# Substitutions in a minibinder against an Enterococcus acetyltransferase

The target is the ribosomal protein S18-alanine N-acetyltransferase from Enterococcus.

Target sequence: MKNKLTLRRYYKHEEPTCLYELAAASYGQSPWRLDQFADDLRGERSLYFVAELAETSSPVGFISCHQILDEVEITNLAVHPSWSRQGIAKALLATLFATVASGEQLTKVFLEVRMSNEKAQQLYLGRGFEEISRRKHYYENPAEDALIMCKILPKLP

Starting minibinder: MKKATYSQMDGSRFLFMKRLDYFQSELLRENGGVSPEVREELEEIYNEFQKAMDELIEKHFPKGESDITLDEFEKLLKDLLKEHMKEMEEALQ

Every complex described here is a computed model, and the binding outcomes are predictions drawn from those models, not measurements.

## Helix 1 against the target's strands

The first mutant combines L15T, E43W and L70E, and computed binding goes down sharply. In the starting design, binder L15 lies against target I68, E71 and F110, binder L70 rests on target R45, and binder E43 only grazes target K136. The mutant cannot be placed reliably, so its contacts are unknown. Threonine is shorter and more polar than leucine and may cover the I68/F110 patch poorly, though the other substitutions could share the blame. The starting design remains the parent sequence.

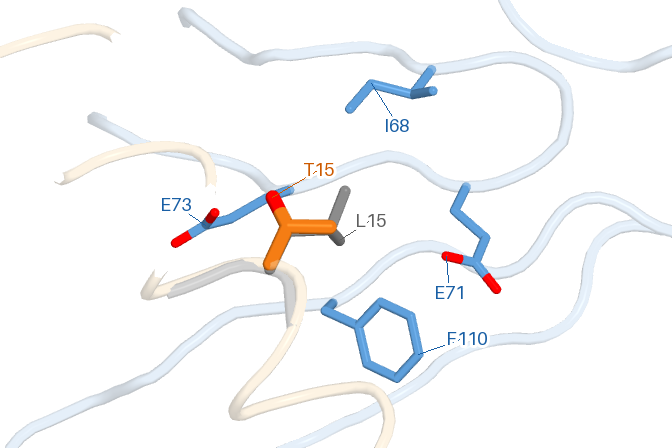
L15T laid onto the earlier pose beside target I68, E71, E73 and F110, with the old side chain gray, the new one orange and target residues blue. Here and below, any dashes link polar atoms that lie close in one sampled model; only those that persist from model to model count as bonds in the text.

With F14S and Y22F, predicted affinity is much higher. Binder F14 hardly reaches target E73 and Y138, whereas the small serine hydrogen bonds to E73. Binder F22 keeps the tyrosine's contacts with target K108, F110, I132 and C150 and adds I152, a largely nonpolar surface that should suit a phenyl ring. Binder S12 also gains a hydrogen bond to target R45. Either substitution could account for the gain, and both go into the parent sequence.

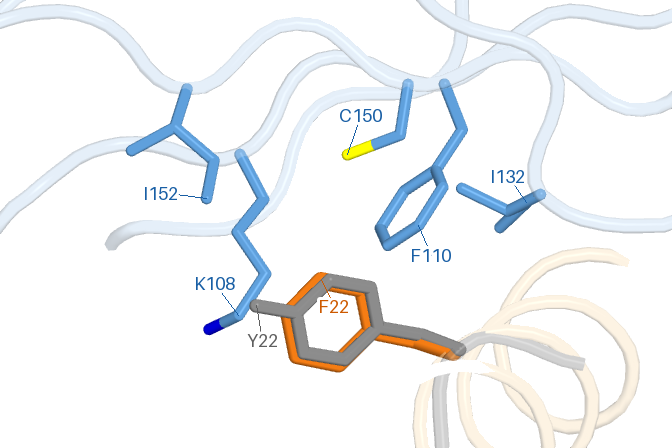
Y22F among target K108, F110, I132, C150 and I152.

L15N, K18E and F22Y together are predicted to destabilize the complex severely. In the parent sequence, K18 lies along target F110 and I148 and forms salt bridges with target E73 and E112. Glutamate would bring a negative charge to those two carboxylates, while asparagine would remove the nonpolar bulk of binder L15. Both are plausible causes, but the mutant has no dependable pose in which to check them, and it is dropped.

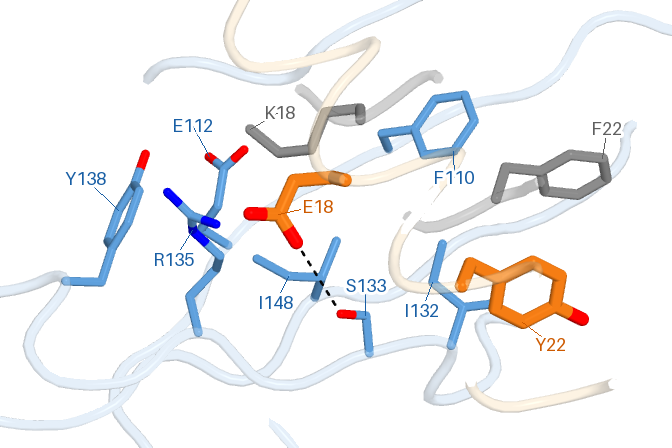
K18E and F22Y, with target residues including F110, E112, I132 and I148.

## The flanking arginines and the nonpolar patch

The next mutant, Q24E with E74Q, is predicted to weaken binding greatly. Binder position 24 exchanges a hydrogen bond to target R135 for a salt bridge, and binder Y46 gains a hydrogen bond to the same arginine. On helix 3, however, Q74 gives up the salt bridge to target R45 and merely brushes target I68, and binder S12 loses its bond to R45 too. The likeliest reading is that the new charge pair cannot repay what is lost around R45. Neither substitution is kept.

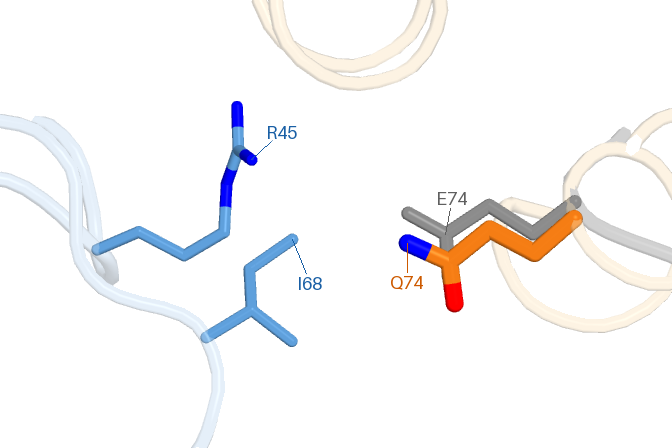
E74Q beside target R45 and I68.

Computed binding goes down with S14N and F22L. Binder N14 loses the serine's hydrogen bond to target E73. Binder L22 still meets target K108, F110 and I132 but no longer reaches C150 or I152, which suggests that leucine is too small to cover this patch. Elsewhere, binder S12 lets go of target R45. New contacts from binder D21 to target I132 and binder Y46 to target R135 evidently do not compensate, and the parent sequence stands.

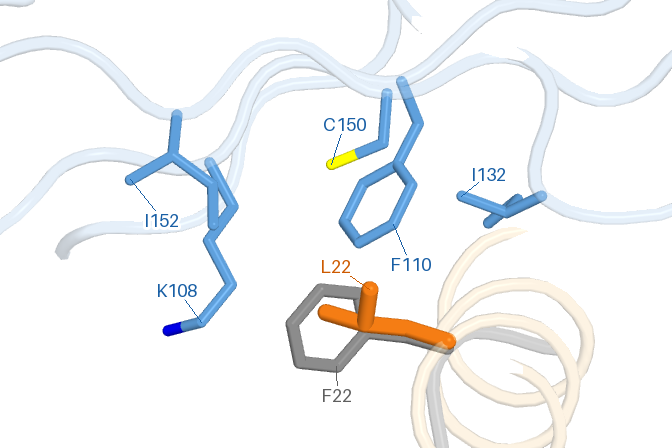
F22L against target K108, F110, I132, C150 and I152.

A mutant carrying S7H, D21M and Y46W is predicted to stabilize the complex. Binder S7 only skims target D40, while histidine reaches far enough to hydrogen bond to it and lie against target W32. Binder M21 gives up the aspartate's hydrogen bond to target S133 and salt bridge to target R135, but packs against both and against I148. Binder W46 rests on R135 as the tyrosine does.

The center of the interface adjusts as well: the backbone of binder L15 hydrogen bonds to target E73, and binder K18 gains a hydrogen bond to target Y138. Meanwhile, polar links from binder S12, Q24 and E43 to target R45, R135 and K136, respectively, disappear. Better packing may outweigh these losses, although no single substitution can take the credit. All three join the parent sequence.

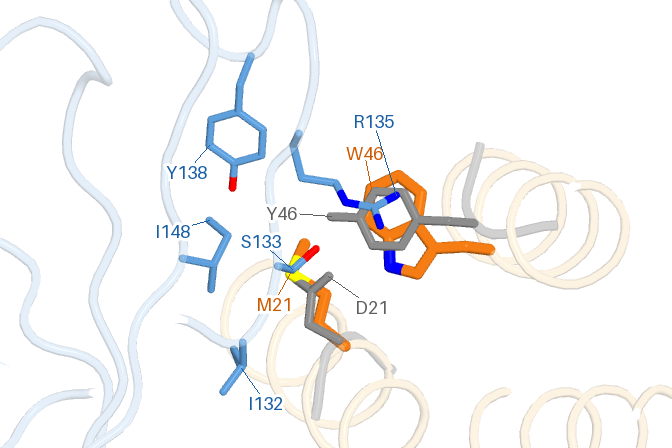
D21M and Y46W with target I132, S133, R135, Y138 and I148.

## Around target F110 and its acidic neighbors

S14H, L15N and K18R give a far lower predicted affinity. All three replaced binder residues meet target E73: S14 through a hydrogen bond, L15 through packing and its backbone, and K18 through a salt bridge. The mutant finds no convincing pose and is discarded. Larger side chains at 14 and 18 might crowd this spot, and a polar one at 15 probably suits target I68 and F110 poorly.

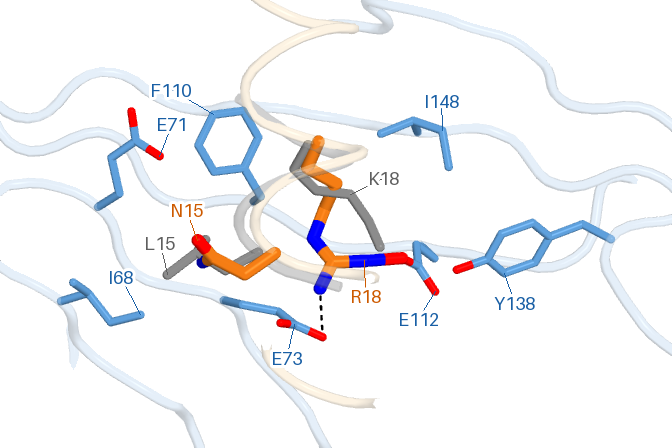
K18R and L15N, with target residues including I68, E73, F110 and E112.

Pairing L15K with E43L sends computed binding steeply down. The binding mode becomes uncertain, so only the old contacts can guide us. Lysine might seem a reasonable partner for target E71 and E73, but binder L15 also covers target I68 and F110, where burying a charge would be costly. Leucine at binder position 43 also cannot keep the glutamate's salt bridge to target R135. The parent sequence is unchanged.

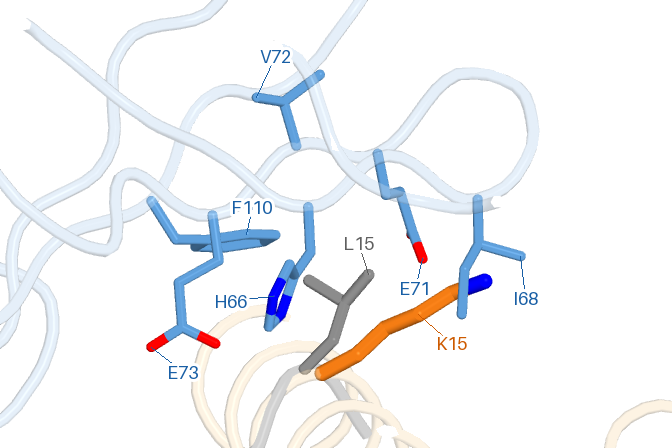
L15K laid onto the earlier pose, with target H66, I68, E71, V72, E73 and F110.

K18R with D71T is predicted to weaken binding drastically, and this mutant too lacks a reliable pose. Arginine keeps the positive charge, but its broad, flat end may not fit where binder K18 meets target E73, E112 and Y138. Threonine, for its part, removes the charge that binder D71 pairs with target R45. The two effects cannot be separated here, and neither substitution is retained.

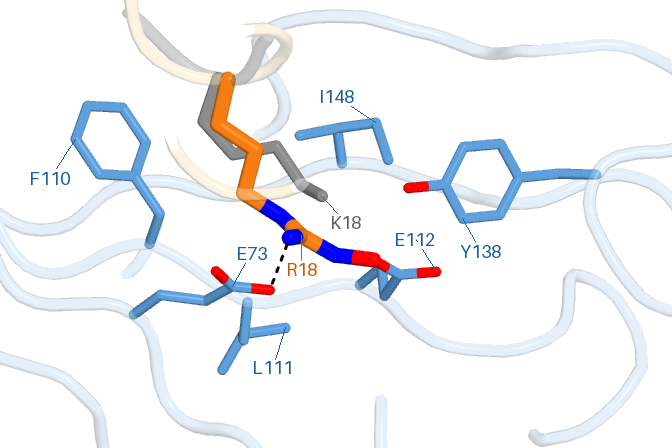
K18R among target E73, F110, L111, E112, Y138 and I148.

H7N and F22Y leave predicted affinity about the same, so the parent sequence stays. Binder N7 loses the histidine's contacts with target W32 and D40 and only brushes D39. Binder Y22 touches the same target residues as the phenylalanine, including I152. Unless the two effects cancel, either aromatic ring serves at 22 and the histidine's contacts are dispensable. That hints, without proving it, that F14S matters more than Y22F in the earlier pair.

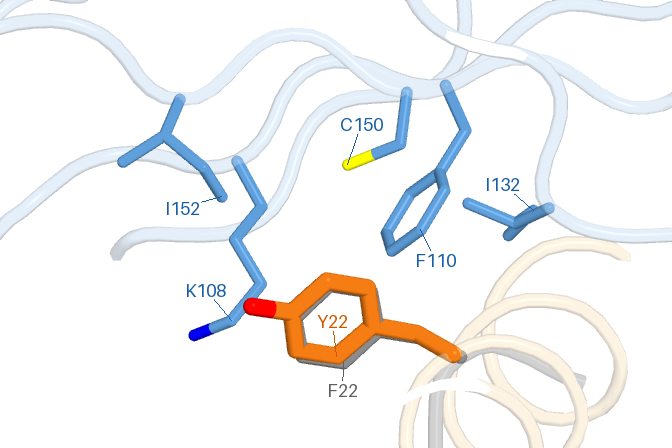
F22Y against target K108, F110, I132, C150 and I152.

The combination of K18Q, R19K and F22L is predicted to destabilize the complex greatly. Glutamine cannot reproduce the salt bridges from binder K18 to target E73 and E112, and leucine at 22 covers less of the nonpolar patch in the earlier mutant that carries it. Lysine could in principle preserve the charge pair between binder R19 and target E71, making it the least obvious culprit. No trustworthy pose is available to confirm this, and the mutant is set aside.

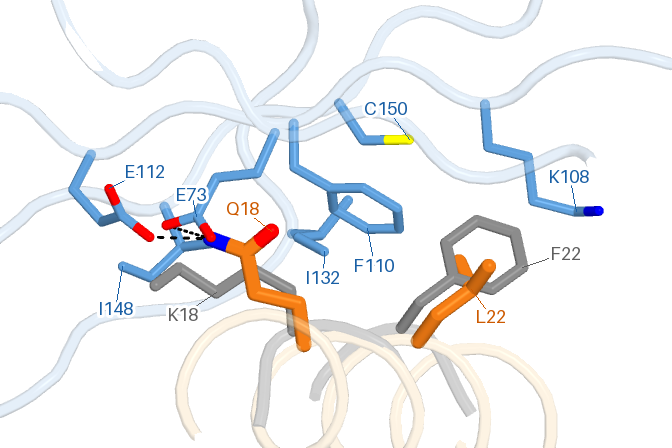
K18Q and F22L, with target residues including E73, F110, E112 and I132.

With L15E and R19E, predicted affinity is much lower. Both original binder residues contact target E71, R19 through a salt bridge, and L15 also lies against target I68, E73 and F110. Two new carboxylates would probably repel the acidic residues while sacrificing nonpolar packing. This mutant is also dropped, and like the others that replace L15 with a polar or charged residue, it has no well-defined placement.

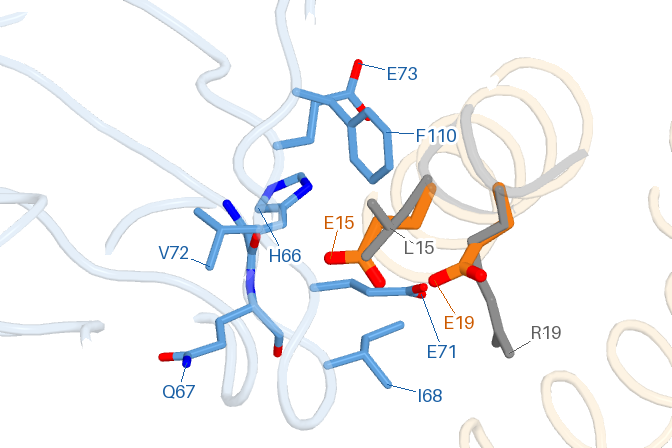
L15E and R19E laid onto the earlier pose, with target residues including I68, E71, E73 and F110.

R19M together with W46Y is predicted to strengthen binding. Binder M19 still lies against target E71, though without a salt bridge, and binder F16 gains a contact with target I68. Position 46 returns to its original tyrosine and stays on target R135. An exposed salt bridge competes with water and often contributes little, so methionine may offer a better trade by letting helix 1 pack more closely. The reversion could also contribute, and both substitutions enter the parent sequence.

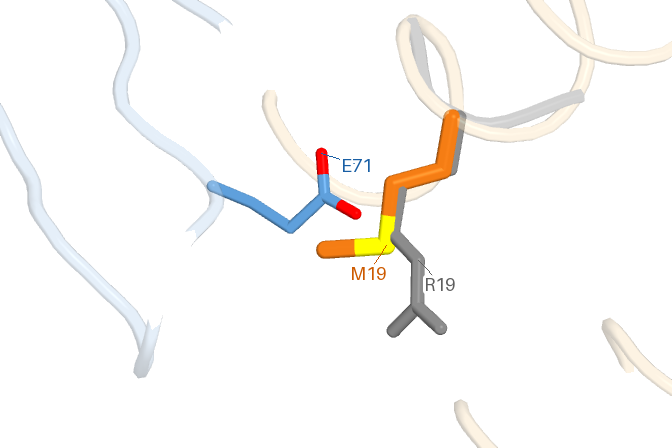
R19M beside target E71.

## The rim of the interface

Computed binding goes down with Q8T and E74Y. Binder Q8 makes only glancing contact with target G43 and E44, and threonine makes no lasting contact at all. Binder Y74 keeps the contact with target I68, and it lies against and hydrogen bonds to target R45, but the salt bridge is gone. As with E74Q, a neutral side chain seems a poor replacement for the charge. The parent sequence keeps Q8 and E74.

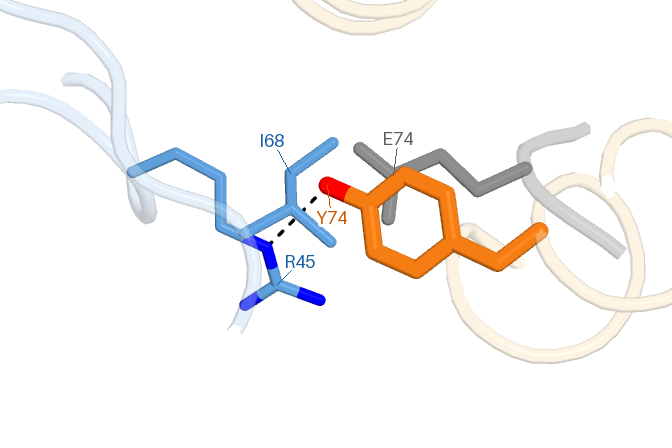
E74Y beside target R45 and I68.

The mutant with T5Y, H7N and G11Q has a lower predicted affinity. Binder Y5 loses the threonine's faint contact with target D39, and N7 leaves target W32 and D40. Where glycine scarcely meets the target, binder Q11 now hydrogen bonds to target D40 and rests on H66. The contacts do not explain the decline well, particularly since H7N is tolerated alongside F22Y. None of the three is carried forward.

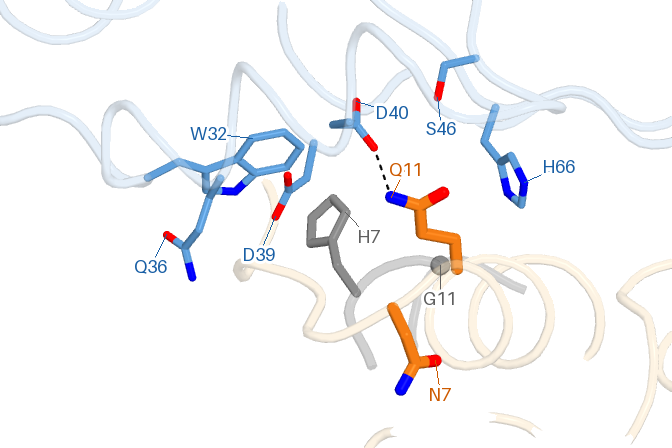
G11Q and H7N with target W32, Q36, D39, D40, S46 and H66.

M19N, E43Y and E74V are predicted to weaken binding substantially. Binder N19 replaces packing against target E71 with a hydrogen bond. Binder Y43 loses the salt bridge to target R135 and finds no steady partner, while V74 keeps target I68 but loses R45. Removing charge pairs from both arginines is a plausible cause, and lost packing at 19 may add to it. The parent sequence is retained.

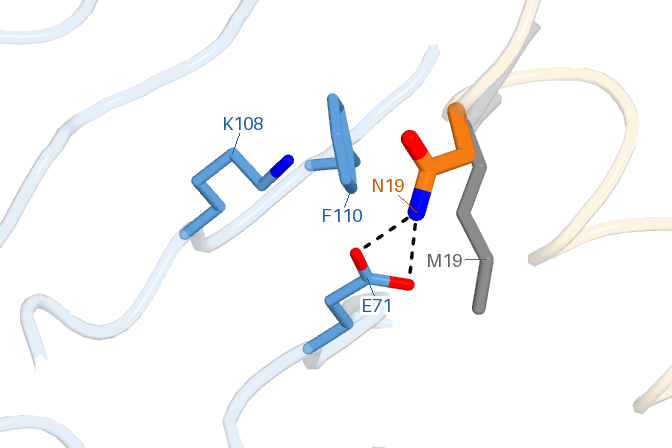
M19N with target E71, K108 and F110.

## The interface as a whole

The best design is the mutant that introduces R19M and W46Y. It differs from the start by S7H, F14S, R19M, D21M and Y22F, its predicted affinity is far higher, and its interface is modeled with confidence.

Final sequence: MKKATYHQMDGSRSLFMKMLMFFQSELLRENGGVSPEVREELEEIYNEFQKAMDELIEKHFPKGESDITLDEFEKLLKDLLKEHMKEMEEALQ

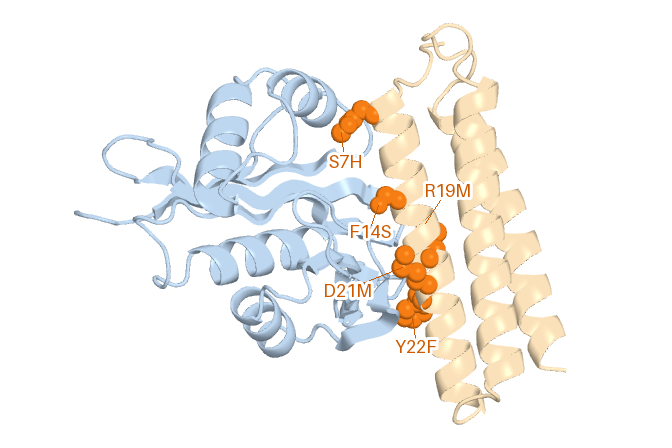
The whole final complex, with the target pale blue, the binder pale orange and side chains that differ from the start as orange spheres.

The predictions favor a binder whose helix 1 lays nonpolar side chains across the target's strands while satisfying the nearby acids. Since every mutant changes several residues, the preference at each position is an inference. The core appears to be binder L15 on target I68 and F110, binder K18 paired with target E73 and E112, and an aromatic ring at binder 22, phenylalanine or tyrosine, over target F110, I132, C150 and I152.

Around that core, the favored designs have a small hydrogen-bonding serine at 14 and methionines at 19 and 21, where salt bridges appear unnecessary. Binder H7 adds contacts but seems optional. On helices 2 and 3, the predictions favor acids facing the target's arginines: most clearly binder E74, with D71 beside it, at target R45, and binder E43 at target R135, which also meets an aromatic ring at binder 46.

They disfavor mutants that put a polar or charged residue at 15, replace K18 even with arginine, shrink 22 to leucine or remove the negative charge at 74.